Student: What surface does this minibinder cover on its target, a GGDEF domain-containing protein from Eubacteriales?

The target is: MSYLDELTGLPGRRALKEAMLKLSGNYVIAMLDIDFFKKFNDRYGHDVGDEVLKMVAANIKQVHGNGKAYRYGGEEFTILFPGKTVSEALPLLEEVRQIIEKRSFVLRGKNRPKNKPKTVTKNNGQQKKLSITISIGVAEKTNDTRLPQDVLKNADKALYRAKKKGRNCVSK

The 72-residue starting binder is: QSQLEYFIVIFSDADFTPEEIEDIIRSLKRLAARYKAAGDEKGVALVEELARFLKDSNGKPSDAFSDFIYDN

The two are predicted to dock like this:
């Protein structure tokens, strides 16, 4: 049974756990996180944050290479690549990162910051275009990392490295 | 400059720890590298100047961001 996340339409953490139990042979697990999302939510509120989550999820769902996308947590996503190596998954993940980076997210009047910035804009309608980015950590099954949960932990460690490198990148 | 605006928007009027400031500076350095690779010399200069304001802010990066936006 697939457990779909109501907001994004992606399968959720329970569905991911079930899919991971079925992994065999070679596979890759990627962990993805929206850069600075908590600060964004603190400033713009939950409704605007939900629009960002939907936009990011829609692009992650489009991943090529038979990647299976899941919502792992609040701003975290997971992609499984059955039958692939990290070398094969890296360009697929980079494509997703670039698509999200290039997609402008527009703030509308009702979704403006709670605090009045000193910034003077000349745009009519008080719209701002933002480039939301993601960081990605990726790992593959190895002889030393046999269980899917351990591969997931390695992907999470790689995600931490991506953040320490300055975010908006894919790290292994 | 959607990515630069994203930084300005999310970090305006917020107080940050020194660790958070260093984290932001690392992200700005990557943004500057992307502008450099694209040949966008104006973008590089703006990002580097913003990073300098943040280093000099002594824990008040929102003032640095506001001053940077107003001056540019």
């Amino acid at each position: 049974m697939s457990y779909l996340d109501e907001l994004t339409g992606l399968p959720g953490r329970r569905a991911l756990k079930e899919a991971m139990l079925k992994l065999s042979g070679n596979y890759v697990i990627a962990m993805l996180d929206i850069d600075f999302f908590k600060k964004f939510n603190d400033r713009y509120g939950h409704d605007v944050g939900d629009e960002v989550l939907k936009m990011v999820a829609a692009n992650i769902k489009q991943v090529h290479g038979n990647g299976k996308a899941y919502r792992y947590g609040g701003e975290e996503f997971t992609i499984l690549f059955p039958g692939k190596t990290v070398s094969e998954a890296l360009p697929l993940l980079e494509e997703v990162r670039q698509i999200i980076e290039k997609r402008s997210f527009v703030l509308r009047g009702k979704n403006r910051p709670k605090n009045k910035p000193k910034t003077v804009t000349k745009n009519n309608g008080q719209q701002k275009k933002l480039s939301i980015t993601i960081s990605i950590g990726v790992a593959e099954k190895t002889n030393d990392t046999r269980l899917p949960q351990d591969v997931l932990k390695n992907a999470d460690k790689a995600l931490y490295r991506a953040k320490k490198k300055g975010r908006n990148c894919v790290s292994k | 400059q959607s990515q630069l605006e994203y930084f300005i928007v999310i970090f305006s009027d917020a107080d940050f720890t020194p660790e958070e400031i260093e984290d932001i500076i690392r992200s700005l350095k990557r943004l500057a590298a992307r502008y450099k690779a694209a040949g966008d010399e104006k973008g590089v200069a703006l990002v580097e100047e913003l990073a300098r304001f943040l280093k000099d802010s002594n824990g008040k990066p929102s003032d640095a961001f506001s001053d940077f936006i107003y001056d540019n």

Tutor: The site includes the target's hydrophobic F36, F40, Y44, L130 and I132, along with charged residues such as K39, R43, E101, K164 and R167. Every structure and outcome here is computed, so treat each as a plausible estimate rather than a measurement. Each step alters the parent, meaning the best binder so far.

Student: What happens with F7A in helix 1 and F16M in a loop?

Tutor: Predicted affinity falls, so the start remains the parent. Both changes remove aromatic rings, but neither design has a reliable placement on the target, so contacts cannot explain the result.

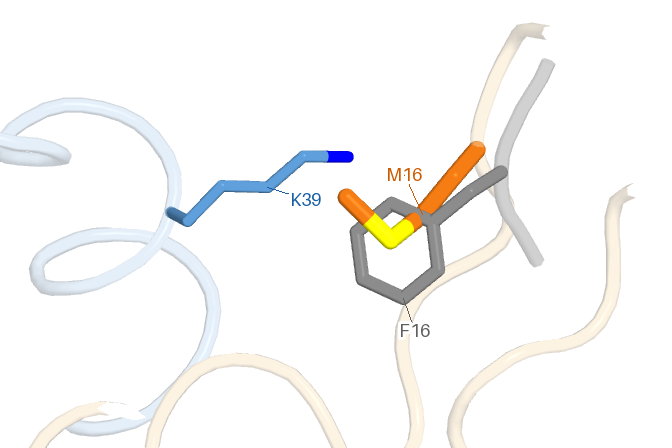
F16M is shown near target K39, with the old side chain gray, the new one orange and target residues blue. Each close-up shows one of several predicted models, with close polar atoms joined by dashes; some don't hold up in repeat predictions, and the text doesn't count them.

Student: And S12T in helix 1 with E20R in helix 2?

Tutor: Predicted affinity is lower, and both are dropped. One adds a methyl group and the other reverses a charge, but the placement stays uncertain.

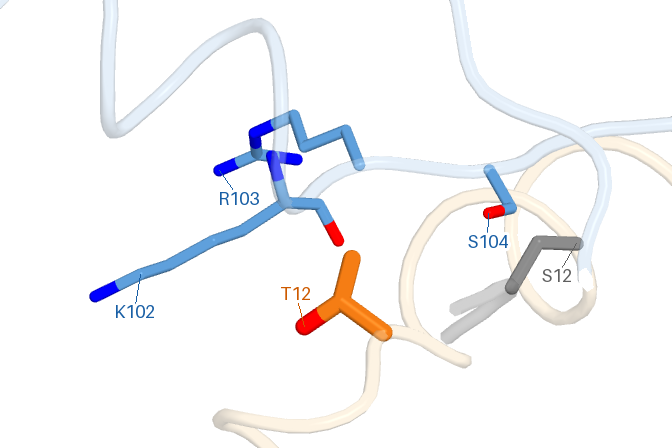
S12T is shown with target K102, R103 and S104, the old binder overlaid on the new pose.

Student: What about S2Y and F7D, both in helix 1?

Tutor: This pair also lowers predicted affinity. The helix gains one ring and trades another for a charge, with no trustworthy contacts to interpret. The parent stays.

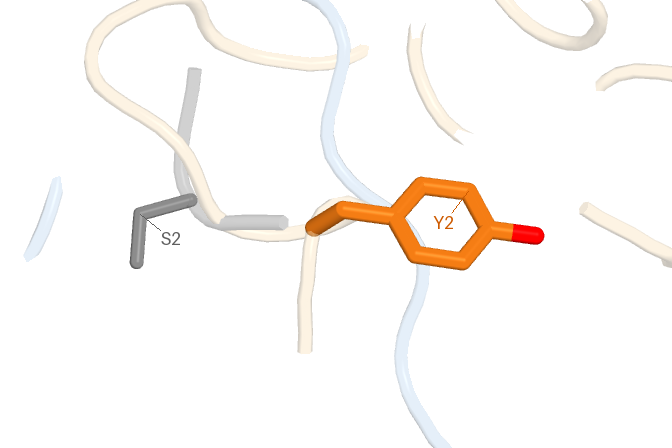
S2Y is shown with the old binder overlaid on the new pose and no target residue close enough to draw.

Student: How do Q3M and E20D fare?

Tutor: Predicted affinity falls, and neither is kept. Helix 1 loses an amide and helix 2 gets a shorter acid, but where the binder sits remains unresolved.

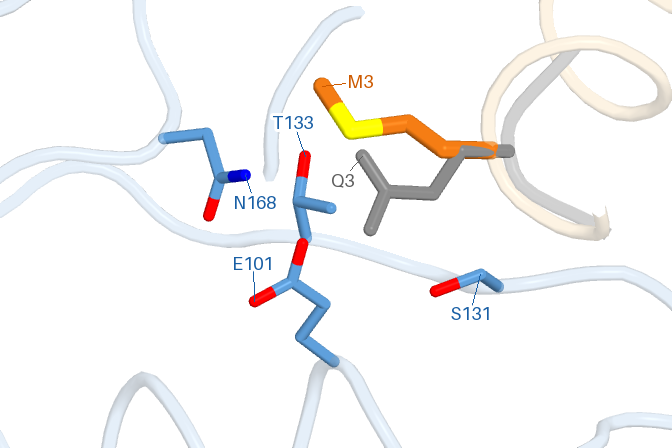
Q3M is shown with target E101, S131, T133 and N168.

Student: What do E5Q and Y6F in helix 1 do?

Tutor: The modelled interface improves, making this the new parent. The binder now has a credible pose, with Q5 against the target's K128 and L130, and F6 among its F36, F40 and I132. Removing tyrosine's hydroxyl plausibly suits that hydrophobic cluster, since burying an unpaired polar group is costly. The changes arrive together, though, so neither earns the credit alone.

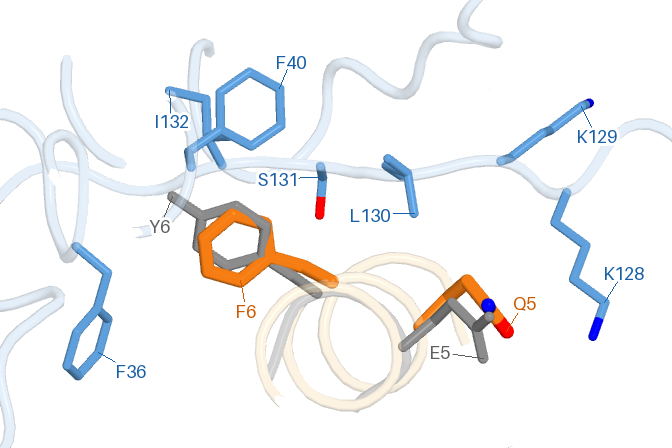
Y6F and E5Q are shown with target F36, F40, K128, L130 and I132.

Student: What about I10F, further along that helix?

Tutor: Predicted affinity falls sharply, so I10 stays. The isoleucine rests against the target's F36, whereas the variant has no dependable pose. A rigid ring may be too bulky here.

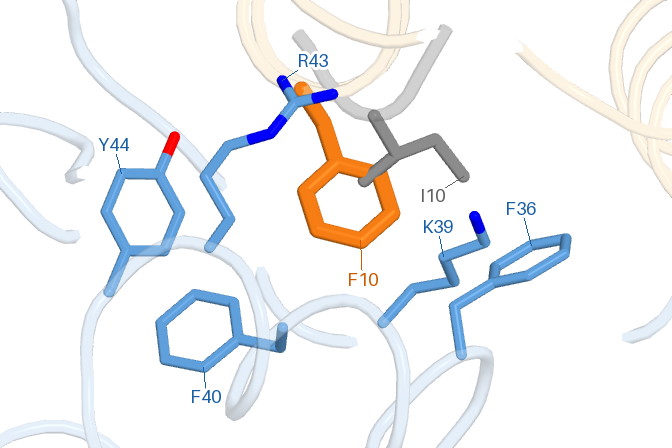
I10F is shown with target F36, K39, F40, R43 and Y44.

Student: And Q5M with D23Q in helix 2?

Tutor: The modelled interface deteriorates, and the parent stands. Binder M5 still touches the target's L130 but leaves K128. Binder D23's salt bridge to target R167 becomes a hydrogen bond from Q23, which also touches target K163. Losing the charge pair may matter, but the whole pose shifts too, and binder S2 and Q3 lose hydrogen bonds to target S131 and E101 while other contacts form.

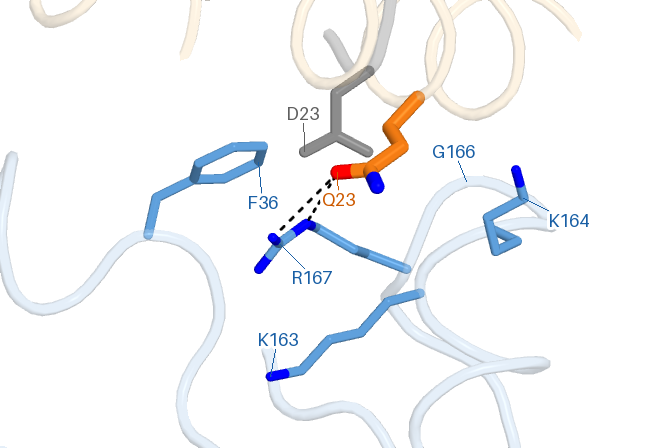
D23Q is shown with target F36, K163, K164 and R167.

Student: What if those positions take Q5R and D23Y?

Tutor: Predicted affinity is much lower, so both are discarded. The binder can no longer be placed reliably. Arginine may be unwelcome beside the target's K128, and tyrosine cannot replace the salt bridge to its R167. Either could be responsible.

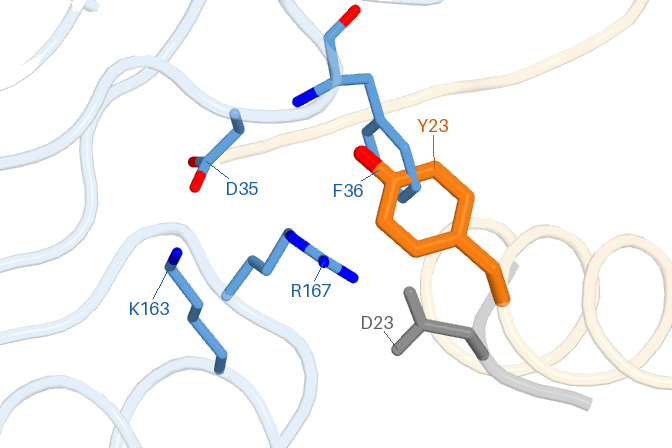
D23Y is shown with target D35, F36, K163 and R167, the variant overlaid on the parent's pose.

Student: What does R30N in helix 2 do?

Tutor: Predicted affinity rises, and N30 is carried forward. Binder R30 lies against the target's K165, G166 and C169 and hydrogen-bonds to its R167 backbone. Asparagine keeps that bond and the G166 contact. A small neutral residue probably suits this lysine- and arginine-rich stretch better than a long positive one. The gain comes even though binder R34 loses its salt bridge to target E101.

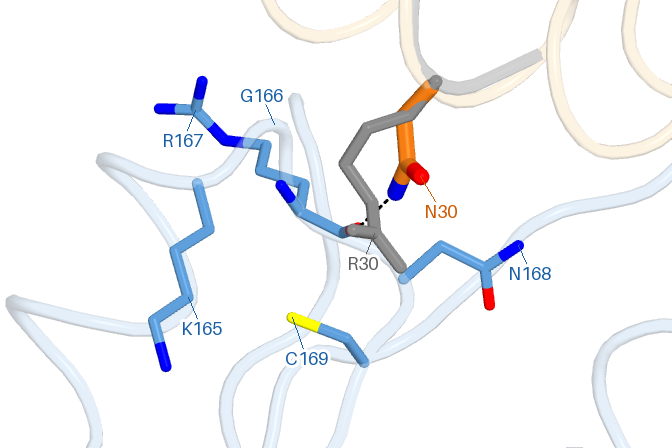
R30N is shown with target K165, G166, R167, N168 and C169.

Student: How does I10M compare?

Tutor: Predicted affinity is essentially unchanged, so the parent keeps isoleucine. In this parent I10 touches the target's F40, while M10 touches its K39. A flexible chain seems tolerable where a ring is not.

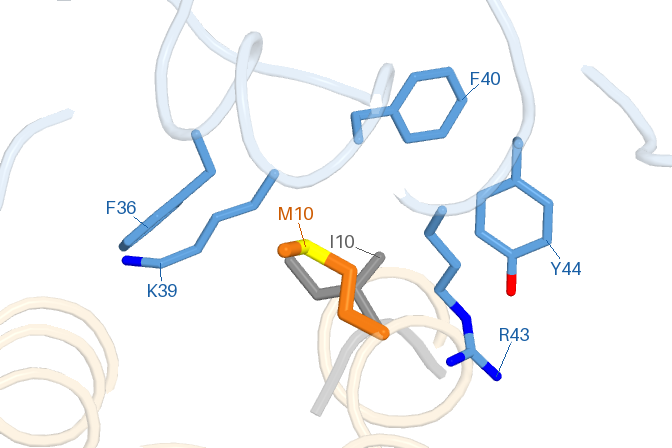
I10M is shown with target F36, K39, F40, R43 and Y44.

Student: And F6V?

Tutor: The modelled interface deteriorates badly, and F6 stays. Its ring meets the target's F36, F40 and I132 together, and with valine no convincing pose remains. Valine is presumably too short to span that cluster. Because this change comes alone, it is good evidence that F6 is an anchor.

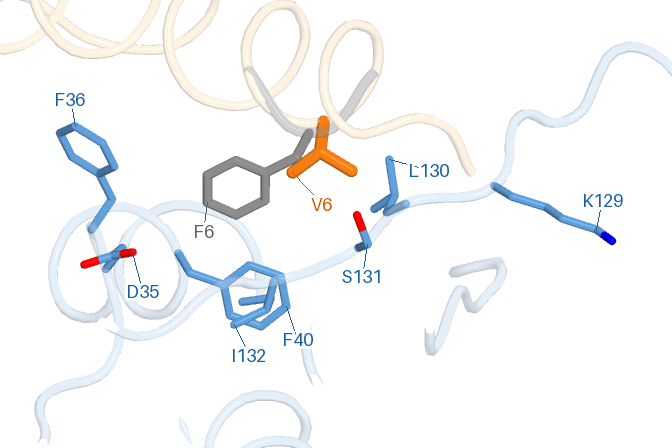
F6V is shown with target F36, F40, L130 and I132, the variant overlaid on the parent's pose.

Student: What about R34Q in helix 2?

Tutor: Predicted affinity holds about level, and R34 remains. The arginine hydrogen-bonds to the target's N168 backbone but sits near its positive R97. Glutamine only grazes target E101 and N168. Relief from repulsion may offset the lost bond.

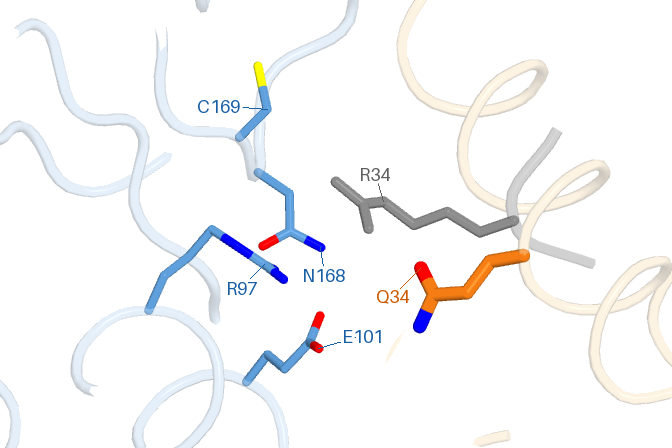
R34Q is shown with target R97, E101, N168 and C169.

Student: What comes of Q3Y with D23E?

Tutor: Predicted affinity falls steeply, and neither is adopted. In the parent, Q3 hydrogen-bonds to the target's E101 and touches its T133, while D23 pairs with its R167. The variant's placement is uncertain. Tyrosine may crowd a polar site, or the longer acid may misplace its charge, and this step cannot separate the two.

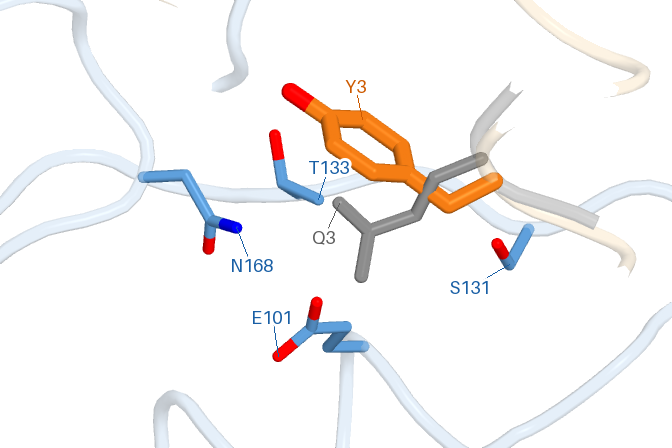
Q3Y is shown with target E101, S131, T133 and N168.

Student: And R26D with N30H, both in helix 2?

Tutor: Predicted affinity is far lower, leaving the parent in place. Binder R26 hydrogen-bonds to the target's K164 backbone despite their like charges, and N30 bonds to its R167 backbone. An acid near a lysine looks attractive, yet the variant has no reliable pose. Aspartate cannot donate arginine's hydrogen bond, and histidine may fit poorly against target G166, though neither explanation is tested alone.

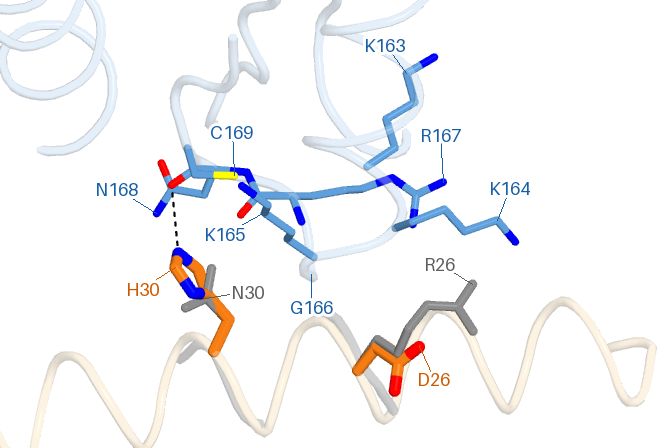
N30H and R26D are shown with target K164, K165, G166 and R167.

Student: What about V9E in helix 1 and S27A in helix 2?

Tutor: Predicted affinity is higher, and both enter the parent. Binder E9 keeps valine's contacts with the target's Y44 and L130, adding a hydrogen bond to Y44, plus a salt bridge and a backbone hydrogen bond to target R43. Binder A27 stays against target F36 but gives up serine's bond to the target's G166 backbone. The new polar contacts are an appealing explanation, although alanine may also suit the neighbouring ring.

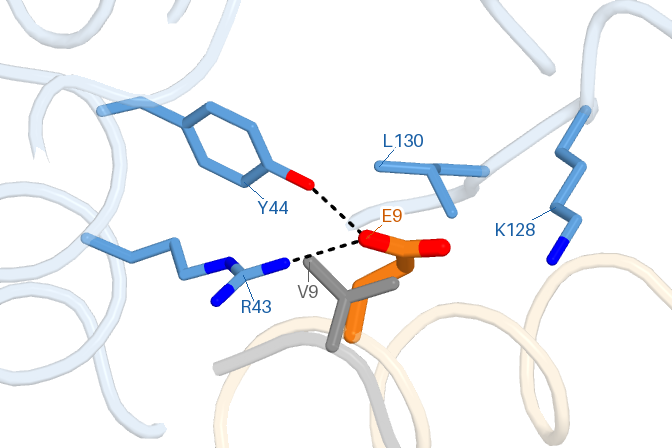
V9E is shown with target R43, Y44, K128 and L130.

Student: How do F11Y in helix 1 and N72Q at the binder's tail fare?

Tutor: The modelled interface deteriorates, so both are dropped. Binder F11 lies against the target's F36 and K39, while Y11 makes no lasting contact. Binder Q72 merely brushes target K122 and N123, where N72 has no consistent partner. Some contacts form elsewhere, but binder E9 leaves target L130 and I10 leaves target F40. The added hydroxyl may disturb helix 1's packing, though it is not isolated here.

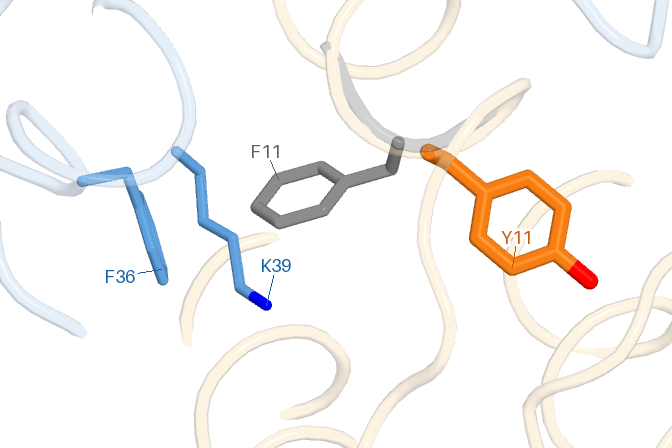
F11Y is shown with target F36 and K39.

Student: What happens with I10V and, in helix 3, A51I?

Tutor: Predicted affinity rises, and this becomes the parent. Binder I10 touches the target's F36 and F40, while the smaller V10 touches its K39 and F40. Binder E9 gains contact with target K128, and S2 loses contact with target K129. Position 51 has no persistent target partner either way, so any effect may come through the binder's own fold. The credit could belong to either change.

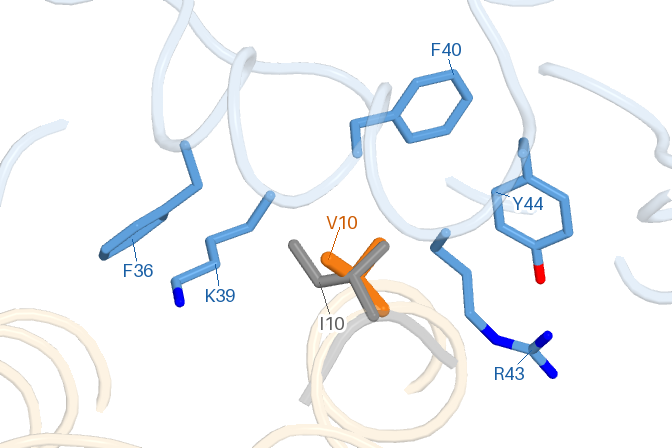
I10V is shown with target F36, K39, F40, R43 and Y44.

Student: And S2E with F7M?

Tutor: Predicted affinity is lower, so neither is kept. Binder E2 retains the backbone pairing with target S131 and adds contacts, including a hydrogen bond to target S104, but loses serine's side-chain bond to S131. Binder M7 touches target F36 just as F7 does, and Q5 leaves target K128. The contacts give no clear cause, although ring against ring may be the better match.

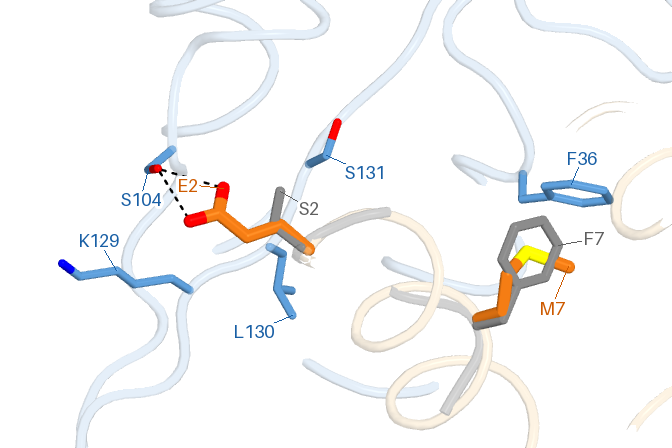
S2E and F7M are shown with target F36, S104, K129, L130 and S131.

Student: Which design is best overall?

Tutor: The one carrying E5Q, Y6F, V9E, I10V, S27A, R30N and A51I. Its predicted affinity is far higher than the start's, and its interface is modelled with confidence.

Its sequence is: QSQLQFFIEVFSDADFTPEEIEDIIRALKNLAARYKAAGDEKGVALVEELIRFLKDSNGKPSDAFSDFIYDN

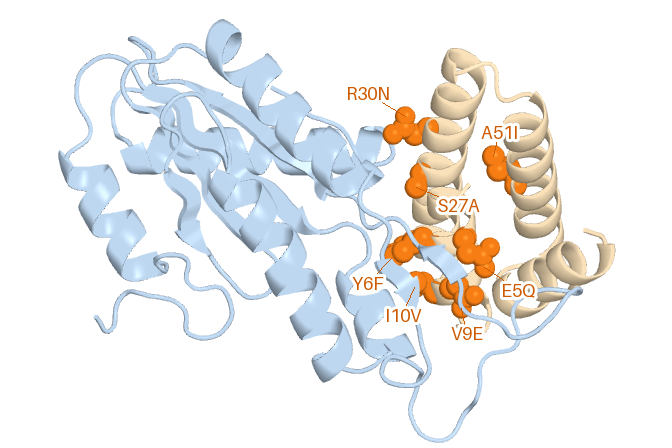
The final complex is shown with the target pale blue, the binder pale orange and side chains that differ from the start as orange spheres.

Student: So what does this target want from a binder?

Tutor: The predictions favor a hydrophobic face on helix 1, anchored by F6 against the target's F36, F40 and I132. Binder F7, F11 and, from helix 2, A27 also cover target F36, and position 10 suits a modest aliphatic side chain.

Around that core they favor acids facing the target's positive residues: binder E9 and D13 near R43, E20 at K39, and D23 at K164 and R167, although E9's salt bridge is absent from the final model. Neutral polar side chains supply hydrogen bonds, from binder S2 to target S131, Q3 to target E101 and N168, and N30 to the target's G166 and R167 backbone.

The clearest things to avoid are shrinking position 6 to valine, placing phenylalanine at 10, and keeping arginine at 30. Replacing binder Q3, Q5, F7, F11, D23 or R26 also looks unfavorable, but that evidence comes only from paired changes.